User: What surface of the target does this minibinder cover?

Advisor: It covers an exposed strand edge and the neighboring helix of an ACT domain-containing protein from Persicobacter. Every structure here, like every gain, loss or unchanged result, is a computational estimate rather than a measurement.

User: Here is the target: MEKQFWITLFTDEGDNTLKSITDTFLSQEINIQQMSAKESLIPSLMQYDILVNLNPSAIKALQKGLSKLNTVHKALSYEPKEKSSSNTREKIKVALKAVVRKKQMIPMLSAS

And the starting binder: QSERRRVIFFFDLRGVTTPEEAPRYERNFYERVARQVSPRRRRQVLRAFAALYAQLRRRLRRA

Predicted starting complex, target first:
């Protein structure tokens, strides 16, 4: 019943970001098979790539829950066969661009 | 240079299929973190790994 999915997260370099992510998976007893954290193409953002096993009916709720964590700007999910596809690369580029645009707005709003 | 993306940490638990393999993998991961992860991030990385690894060990025992 469980199936593999990739999840990509764009986050701040927050103090407890990794803990918040990990706690989300542990609290739901979701099997993480692989995890990496790296600098994104934008220096102030982190990119996490997480390979998980879970029931396909649960992936969208997990994705939504992760996107609501304070330091998580965007969450994407996709199947392993899609990881290297041009469609998935484009989705990641669009998501990164949207995060950058949103961060630019946040400083402007704070100053006004 | 400016296009280089730095990997902060990585772990792959798919290769740990028996309880006997677990201690060696855990030690190797701790050594990697000590070499490659900044002191600021080490505690967070090790705590996250330990929690996920404990879950893996419980799953292996049930199998």
């Amino acid at each position: 019943m469980e199936k593999q999915f990739w999840i990509t997260l764009f986050t701040d370099e927050g103090d407890n970001t990794l803990k918040s992510i990990t706690d989300t998976f542990l609290s739901q007893e979701i099997n993480i098979q692989q995890m990496s954290a790296k600098e994104s193409l934008i220096p102030s953002l982190m990119q996490y790539d997480i390979l998980v096993n879970l029931n396909p009916s649960a992936i969208k709720a997990l994705q939504k829950g992760l996107s609501k964590l304070n330091t998580v700007h965007k969450a994407l999910s996709y199947e392993p066969k899609e990881k290297s596809s041009s469609n998935t690369r484009e989705k990641i580029k669009v998501a990164l661009k949207a995060v950058v645009r949103k961060k630019q707005m946040i400083p402007m709003l704070s100053a006004s | 240079q400016s296009e280089r993306r730095r990997v902060i940490f990585f772990f792959d638990l798919r290769g740990v299929t028996t309880p006997e393999e677990a201690p060696r993998y855990e030690r190797n991961f701790y050594e990697r973190v000590a070499r490659q992860v900044s002191p600021r991030r080490r505690r967070q990385v090790l705590r996250a790994f330990a929690a996920l690894y404990a879950q893996l060990r419980r799953r292996l025992r049930r199998a």

What happens with Gln44Glu, in the binder's second helix?

Advisor: Gln44 rests against target Asp15 and hydrogen-bonds to its backbone. With the replacement, the modelled interface is essentially unchanged. Glu44 loses that bond but reaches target Leu18, while binder Ile8 gains target Met46 and binder Ala48 loses target Thr22. These shifts may cancel, and the starting design remains the parent sequence, the one on which new candidates are built.

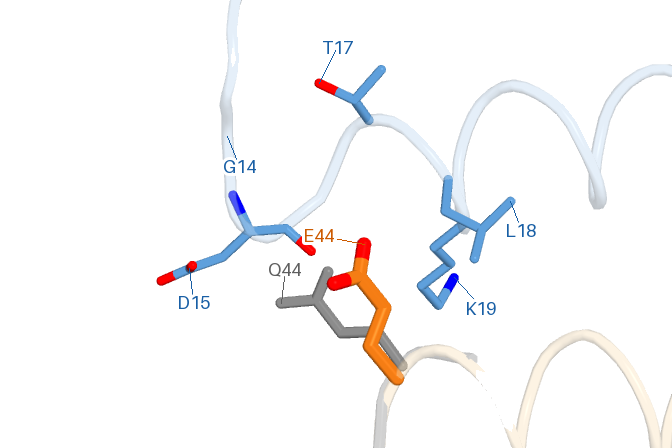
Gln44Glu near target Asp15 and Leu18, with the old side chain gray, the new one orange and target residues blue. Throughout, dashed lines are the polar contacts of just the one model drawn; a bond that most other predictions lack is treated as absent in the text.

User: What about Arg5Asp, in the binder's first strand?

Advisor: Arg5 touches target Ser40 and hydrogen-bonds to Gln47, close to the like-charged Lys38. The calculation has no real preference, so the parent stays. Asp5 makes no lasting contact, and relief from repulsion may offset the lost interactions.

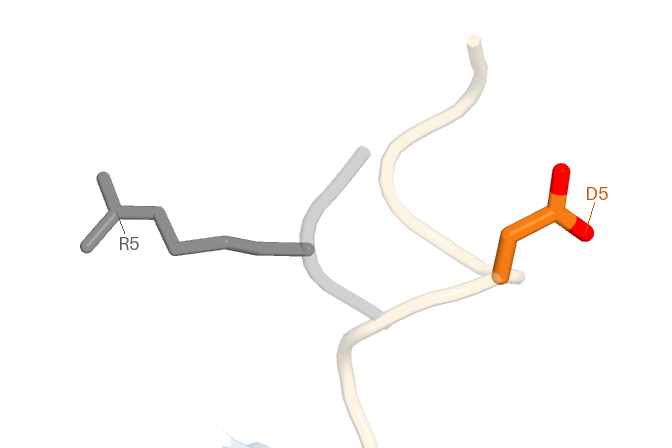
Arg5Asp, with the old binder overlaid on the new pose and no target residue close enough to draw.

User: And Phe11Lys, further along that strand?

Advisor: Phe11 lies against target Met35, and their backbones hydrogen-bond. The modelled interface deteriorates sharply. No reliable binding arrangement emerges, probably because a charged side chain suits this nonpolar spot poorly.

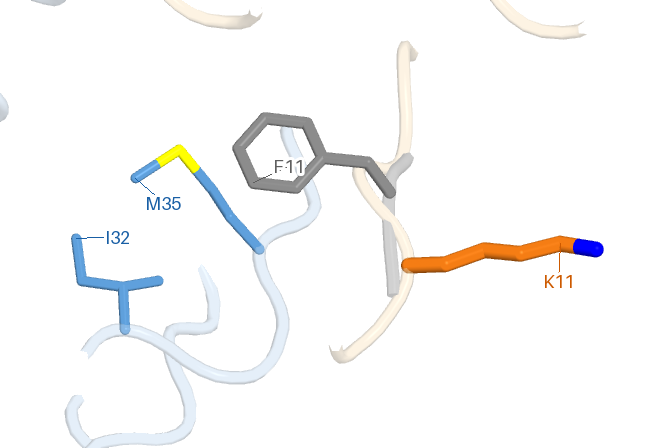
Phe11Lys overlaid on the parent's pose, near target Ile32 and Met35.

User: How does Phe11Arg compare?

Advisor: It replaces the same ring beside target Met35, and it too is far inferior to the parent by the score. The binder again cannot be placed with confidence, which suggests that arginine's flat, charged tip is no substitute for a hydrophobic ring.

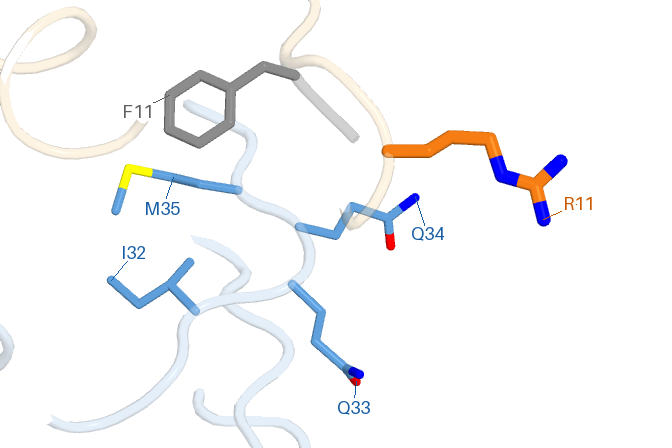
Phe11Arg overlaid on the parent's pose, beside target Ile32 through Met35.

User: Suppose Arg5Tyr, Val7Pro and Phe9Pro come together.

Advisor: Arg5 meets target Ser40 and Gln47, and Val7 only grazes Ala37 and Lys38. Phe9 nestles among target Leu18, Met35, Ala37 and Tyr48, pairing its backbone with Ala37. This candidate is disfavored by the calculation. Tyr5 lies along target Lys38, Glu39 and Ser40, Pro7 remains peripheral, and Pro9 has no persistent contact. Proline lacks the amide hydrogen used in strand pairing, so Phe9Pro is a plausible cause, though it is not isolated.

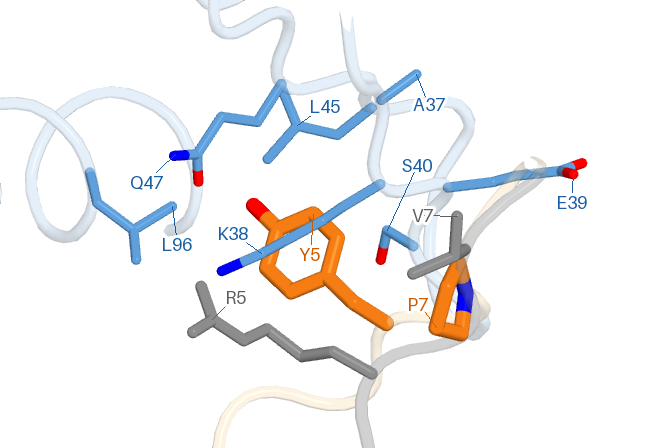
Arg5Tyr and Val7Pro, near target Ala37 through Ser40 and Gln47.

User: What does Asp12Tyr do?

Advisor: Asp12, at the strand's end, touches and hydrogen-bonds to target Gln34. The modelled interface deteriorates greatly, leaving no trustworthy placement. A bulky ring may be unable to reproduce the short polar link.

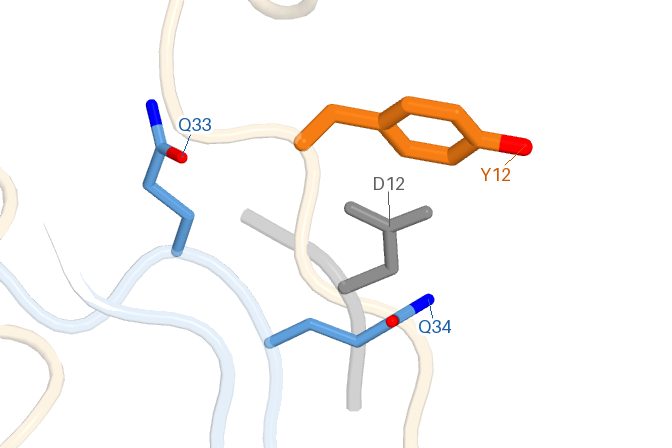
Asp12Tyr overlaid on the parent's pose, beside target Gln33 and Gln34.

User: And Arg14Ser, in the following loop?

Advisor: Arg14 leans on target Gln33, Gln34 and Leu51. The candidate is about level by the score, and the parent is kept. Ser14 forms a backbone hydrogen bond with target Gln33, perhaps compensating for the lost packing.

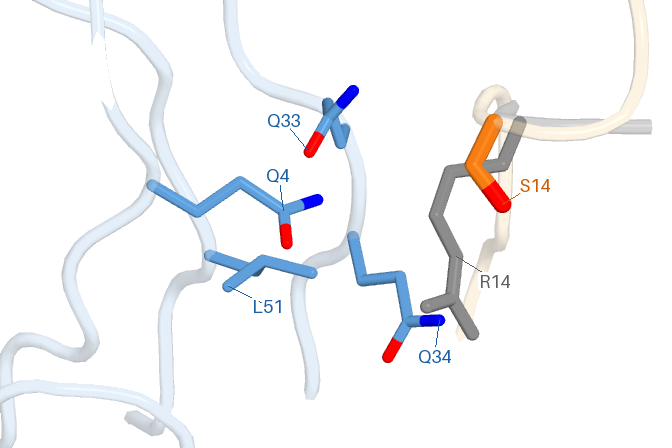
Arg14Ser near target Gln33, Gln34 and Leu51.

User: How about Arg5Phe, Leu13Asn and Arg59Tyr?

Advisor: Arg5 bonds to target Gln47, the backbone of loop residue Leu13 pairs with target Gln33, and Arg59, in the second helix, bonds to target Asn31. The calculation strongly disfavors the combination. Without a dependable structure, the cause cannot be assigned, although Asp5 was tolerated, which casts more suspicion on the other replacements.

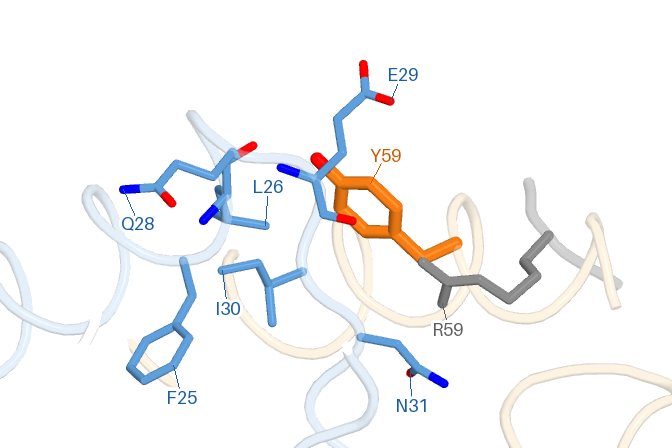
Arg59Tyr overlaid on the parent's pose, near target Leu26, Glu29 and Asn31.

User: What of Ile8Asp, Arg14Tyr and Gln55Asn?

Advisor: Ile8 pairs with the backbone of target Ala37 and touches Glu39. Arg14 covers target Gln33, Gln34 and Leu51, while Gln55, in the second helix, meets target Leu26. By the score this candidate is greatly inferior, and its placement is uncertain. Aspartate is a poor strand former and might repel target Glu39, but any of these replacements could contribute.

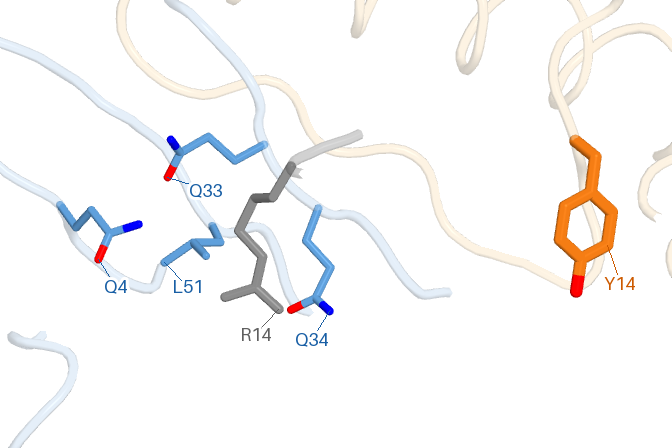
Arg14Tyr overlaid on the parent's pose, near target Gln33, Gln34 and Leu51.

User: What happens with Gln55Arg?

Advisor: Gln55 simply rests on target Leu26. The modelled interface improves, and this becomes the parent sequence. Arg55 retains Leu26, reaches target Glu29, and hydrogen-bonds to both the Glu29 backbone and Asn31. Its length probably lets it cover the leucine while delivering hydrogen-bond donors to the loop beyond. Binder Gln44 meanwhile loses its bond to the backbone of target Asp15.

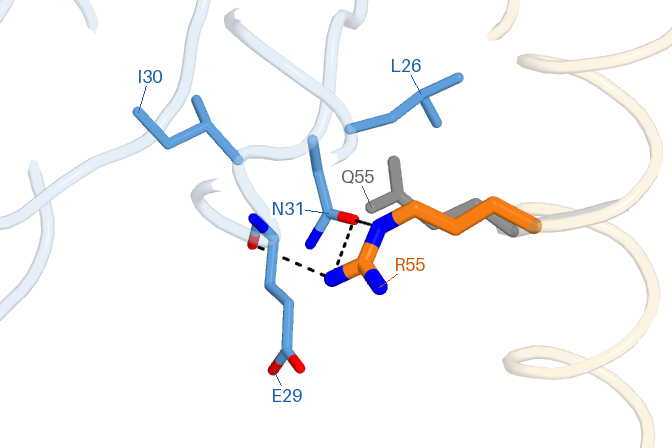
Gln55Arg beside target Leu26, Glu29, Ile30 and Asn31.

User: And Gln44Glu on this parent?

Advisor: Here Gln44 touches and still hydrogen-bonds to target Asp15. This time the replacement is disfavored by the calculation and is dropped. Glu44 contacts target Leu18 but sits close to Asp15's negative charge. Repulsion is a likely cost in this arrangement, and the earlier neutral result suggests that context matters.

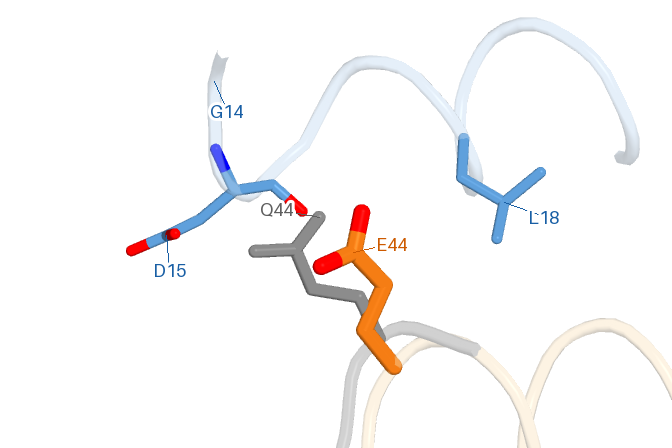
Gln44Glu near target Gly14, Asp15 and Leu18.

User: What about Phe9Trp?

Advisor: Phe9 occupies the pocket formed by target Leu18, Met35, Ala37 and Tyr48. The candidate is superior by the score, so Trp9 joins Arg55 in the parent. It keeps those partners and the backbone bond, and its larger ring probably fills the pocket more fully. Binder Ile8 and Phe11 also gain target Met46 and Ile32 respectively, while binder Arg6 stops packing against target Glu39.

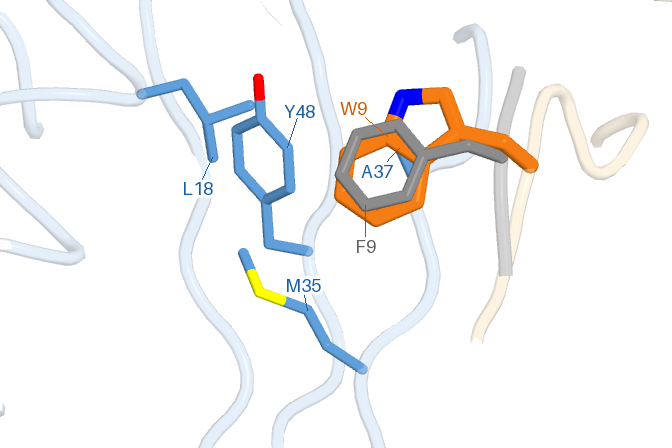
Phe9Trp among target Leu18, Met35, Ala37 and Tyr48.

User: And its neighbor, with Phe10Gly?

Advisor: Phe10 lies over target Ser36. The modelled interface holds roughly steady, and the parent stands. Gly10 scarcely reaches target Met35 and Ser36, so the ring seems to add little on this more polar face of the strand.

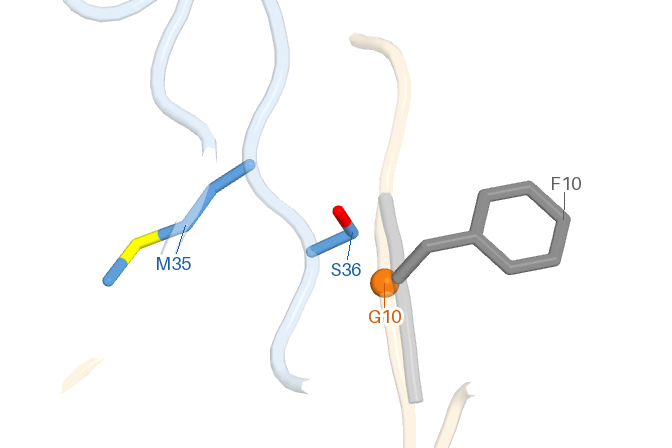
Phe10Gly beside target Met35 and Ser36.

User: How do Ile8Leu, Gln44Glu and Ala48Val fare?

Advisor: Ile8 contacts target Ala37, Lys38, Glu39 and Met46. Gln44 touches target Asp15 and bonds to the Gly14 backbone, and Ala48, one helical turn along, faces target Leu18 and Thr22. Together the replacements are inferior by the score. Leu8 keeps its backbone pairing but packs only against target Glu39 and Met46, Glu44 bonds to the backbones of target Leu18 and Lys19, and Val48 keeps alanine's partners. Binder Phe11 loses target Ile32. Branched valine might crowd the meeting helices, but that is not tested separately.

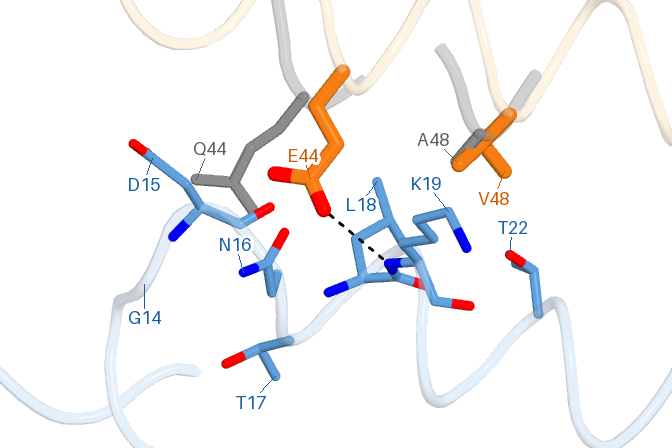
Gln44Glu and Ala48Val, near target Asp15, Leu18, Lys19 and Thr22.

User: What about Phe11Tyr, Asp12Thr and Leu13Thr?

Advisor: Phe11 sits against target Ile32 and Met35, Asp12 bonds to target Gln34, and Leu13 pairs with the backbone of target Gln33. The modelled interface deteriorates severely, with no convincing arrangement. A hydroxyl in a nonpolar site or a lost carboxylate could be responsible, but the effects cannot be separated.

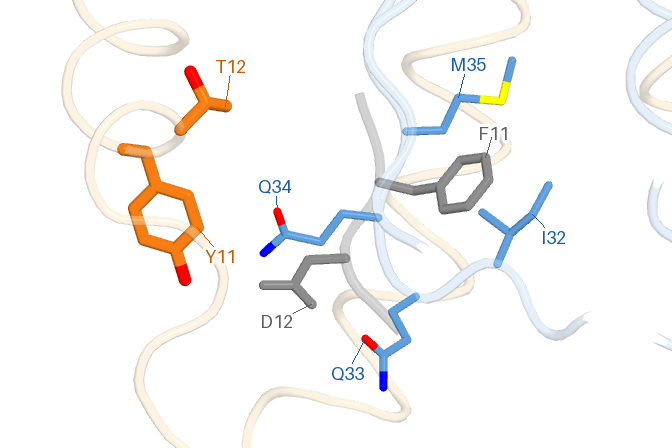
Phe11Tyr and Asp12Thr overlaid on the parent's pose, beside target Ile32 through Met35.

User: And Ile8Leu, Gln44Glu and Leu52Ile?

Advisor: Ile8 again spans target Ala37 through Glu39 and Met46, and Gln44 meets target Gly14 and Asp15. Leu52, in the second helix, touches target Thr22, Leu26 and Ile32. The calculation favors this candidate, and all its replacements enter the parent.

Leu8 contacts target Ala37, Glu39 and Met46, and Ile52 keeps Thr22 and Leu26. Glu44 bonds to the backbone of target Leu18, near the start of a helix, where free amides welcome a carboxylate. Binder Arg40 gains a salt bridge to target Glu13, while binder Arg14 loses target Gln33. The contrast with the Val48 candidate suggests that helix packing matters, but no single replacement earns the credit.

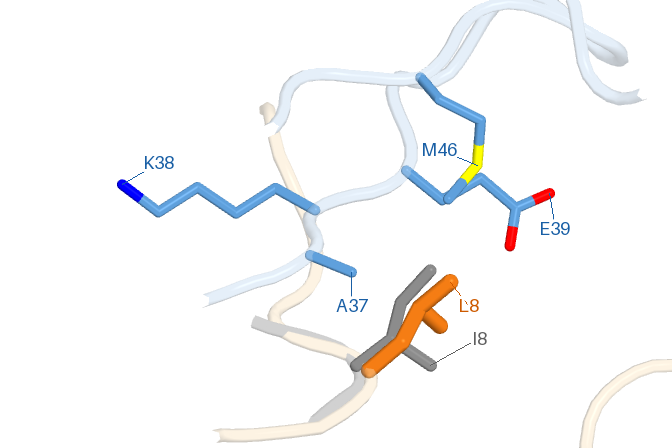
Ile8Leu beside target Ala37, Lys38, Glu39 and Met46.

User: What does Ala51Leu do in that binder helix?

Advisor: Ala51 only brushes target Leu26. The candidate is inferior by the score and is set aside. The new leucine does pack against Leu26, and binder Arg14 and Glu44 gain contacts. However, the binder's Leu8, Trp9 and Phe10 lose packing against target Ala37, Tyr48 and Gln34 respectively, so the extra bulk may shift the strand.

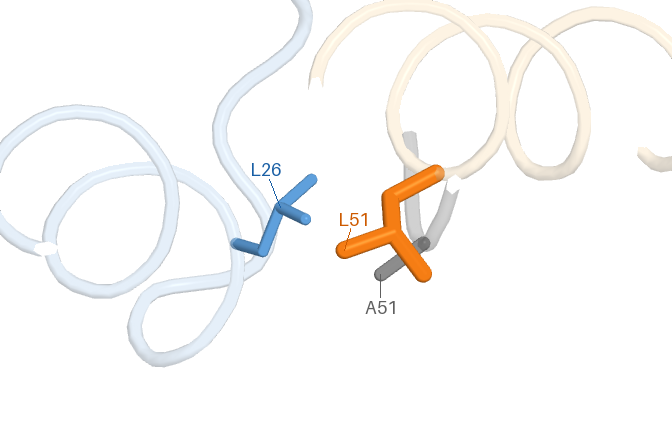
Ala51Leu beside target Leu26.

User: Which design comes out best overall?

Advisor: The parent carrying Ile8Leu, Phe9Trp, Gln44Glu, Leu52Ile and Gln55Arg is far superior to the start by the score, and its interface is confidently predicted.

Its sequence is: QSERRRVLWFFDLRGVTTPEEAPRYERNFYERVARQVSPRRRREVLRAFAAIYARLRRRLRRA

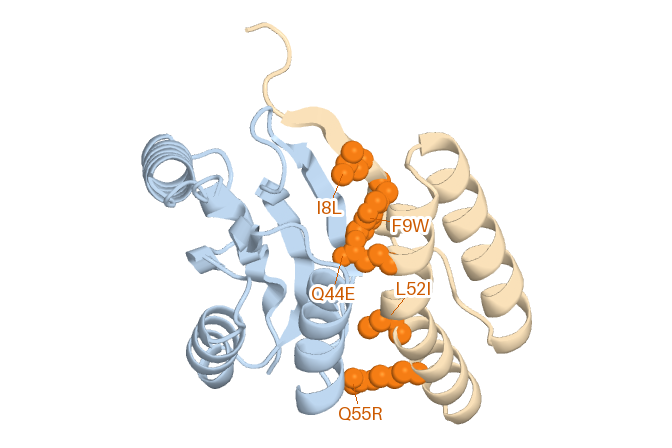
The final complex, with the target pale blue, the binder pale orange and side chains that differ from the start as orange spheres.

User: So what does this target want from a binder?

Advisor: The predictions favor a strand that pairs with the backbone of target Gln33, Met35, Ala37 and Glu39. Along it, they favor an aliphatic residue at binder position 8, tryptophan at 9 for the pocket by target Leu18 and Tyr48, phenylalanine at 11 against target Ile32 and Met35, and aspartate at 12 for target Gln34. Binder positions 5, 10 and 14 each tolerate a much smaller residue.

In the binder's helix, they favor arginine at 55 for target Glu29 and Asn31, a hydrophobic residue at 52, and alanine at 51 and possibly 48. Arginines at 40 and 41 complement target Glu13. Glu44 appears in the best design, facing the backbone of target Leu18, but brings no predicted gain alone.

They argue against positive charge at binder position 11, a bulky ring at 12, an acid crowding target Asp15 and, less certainly, proline in the pairing strand.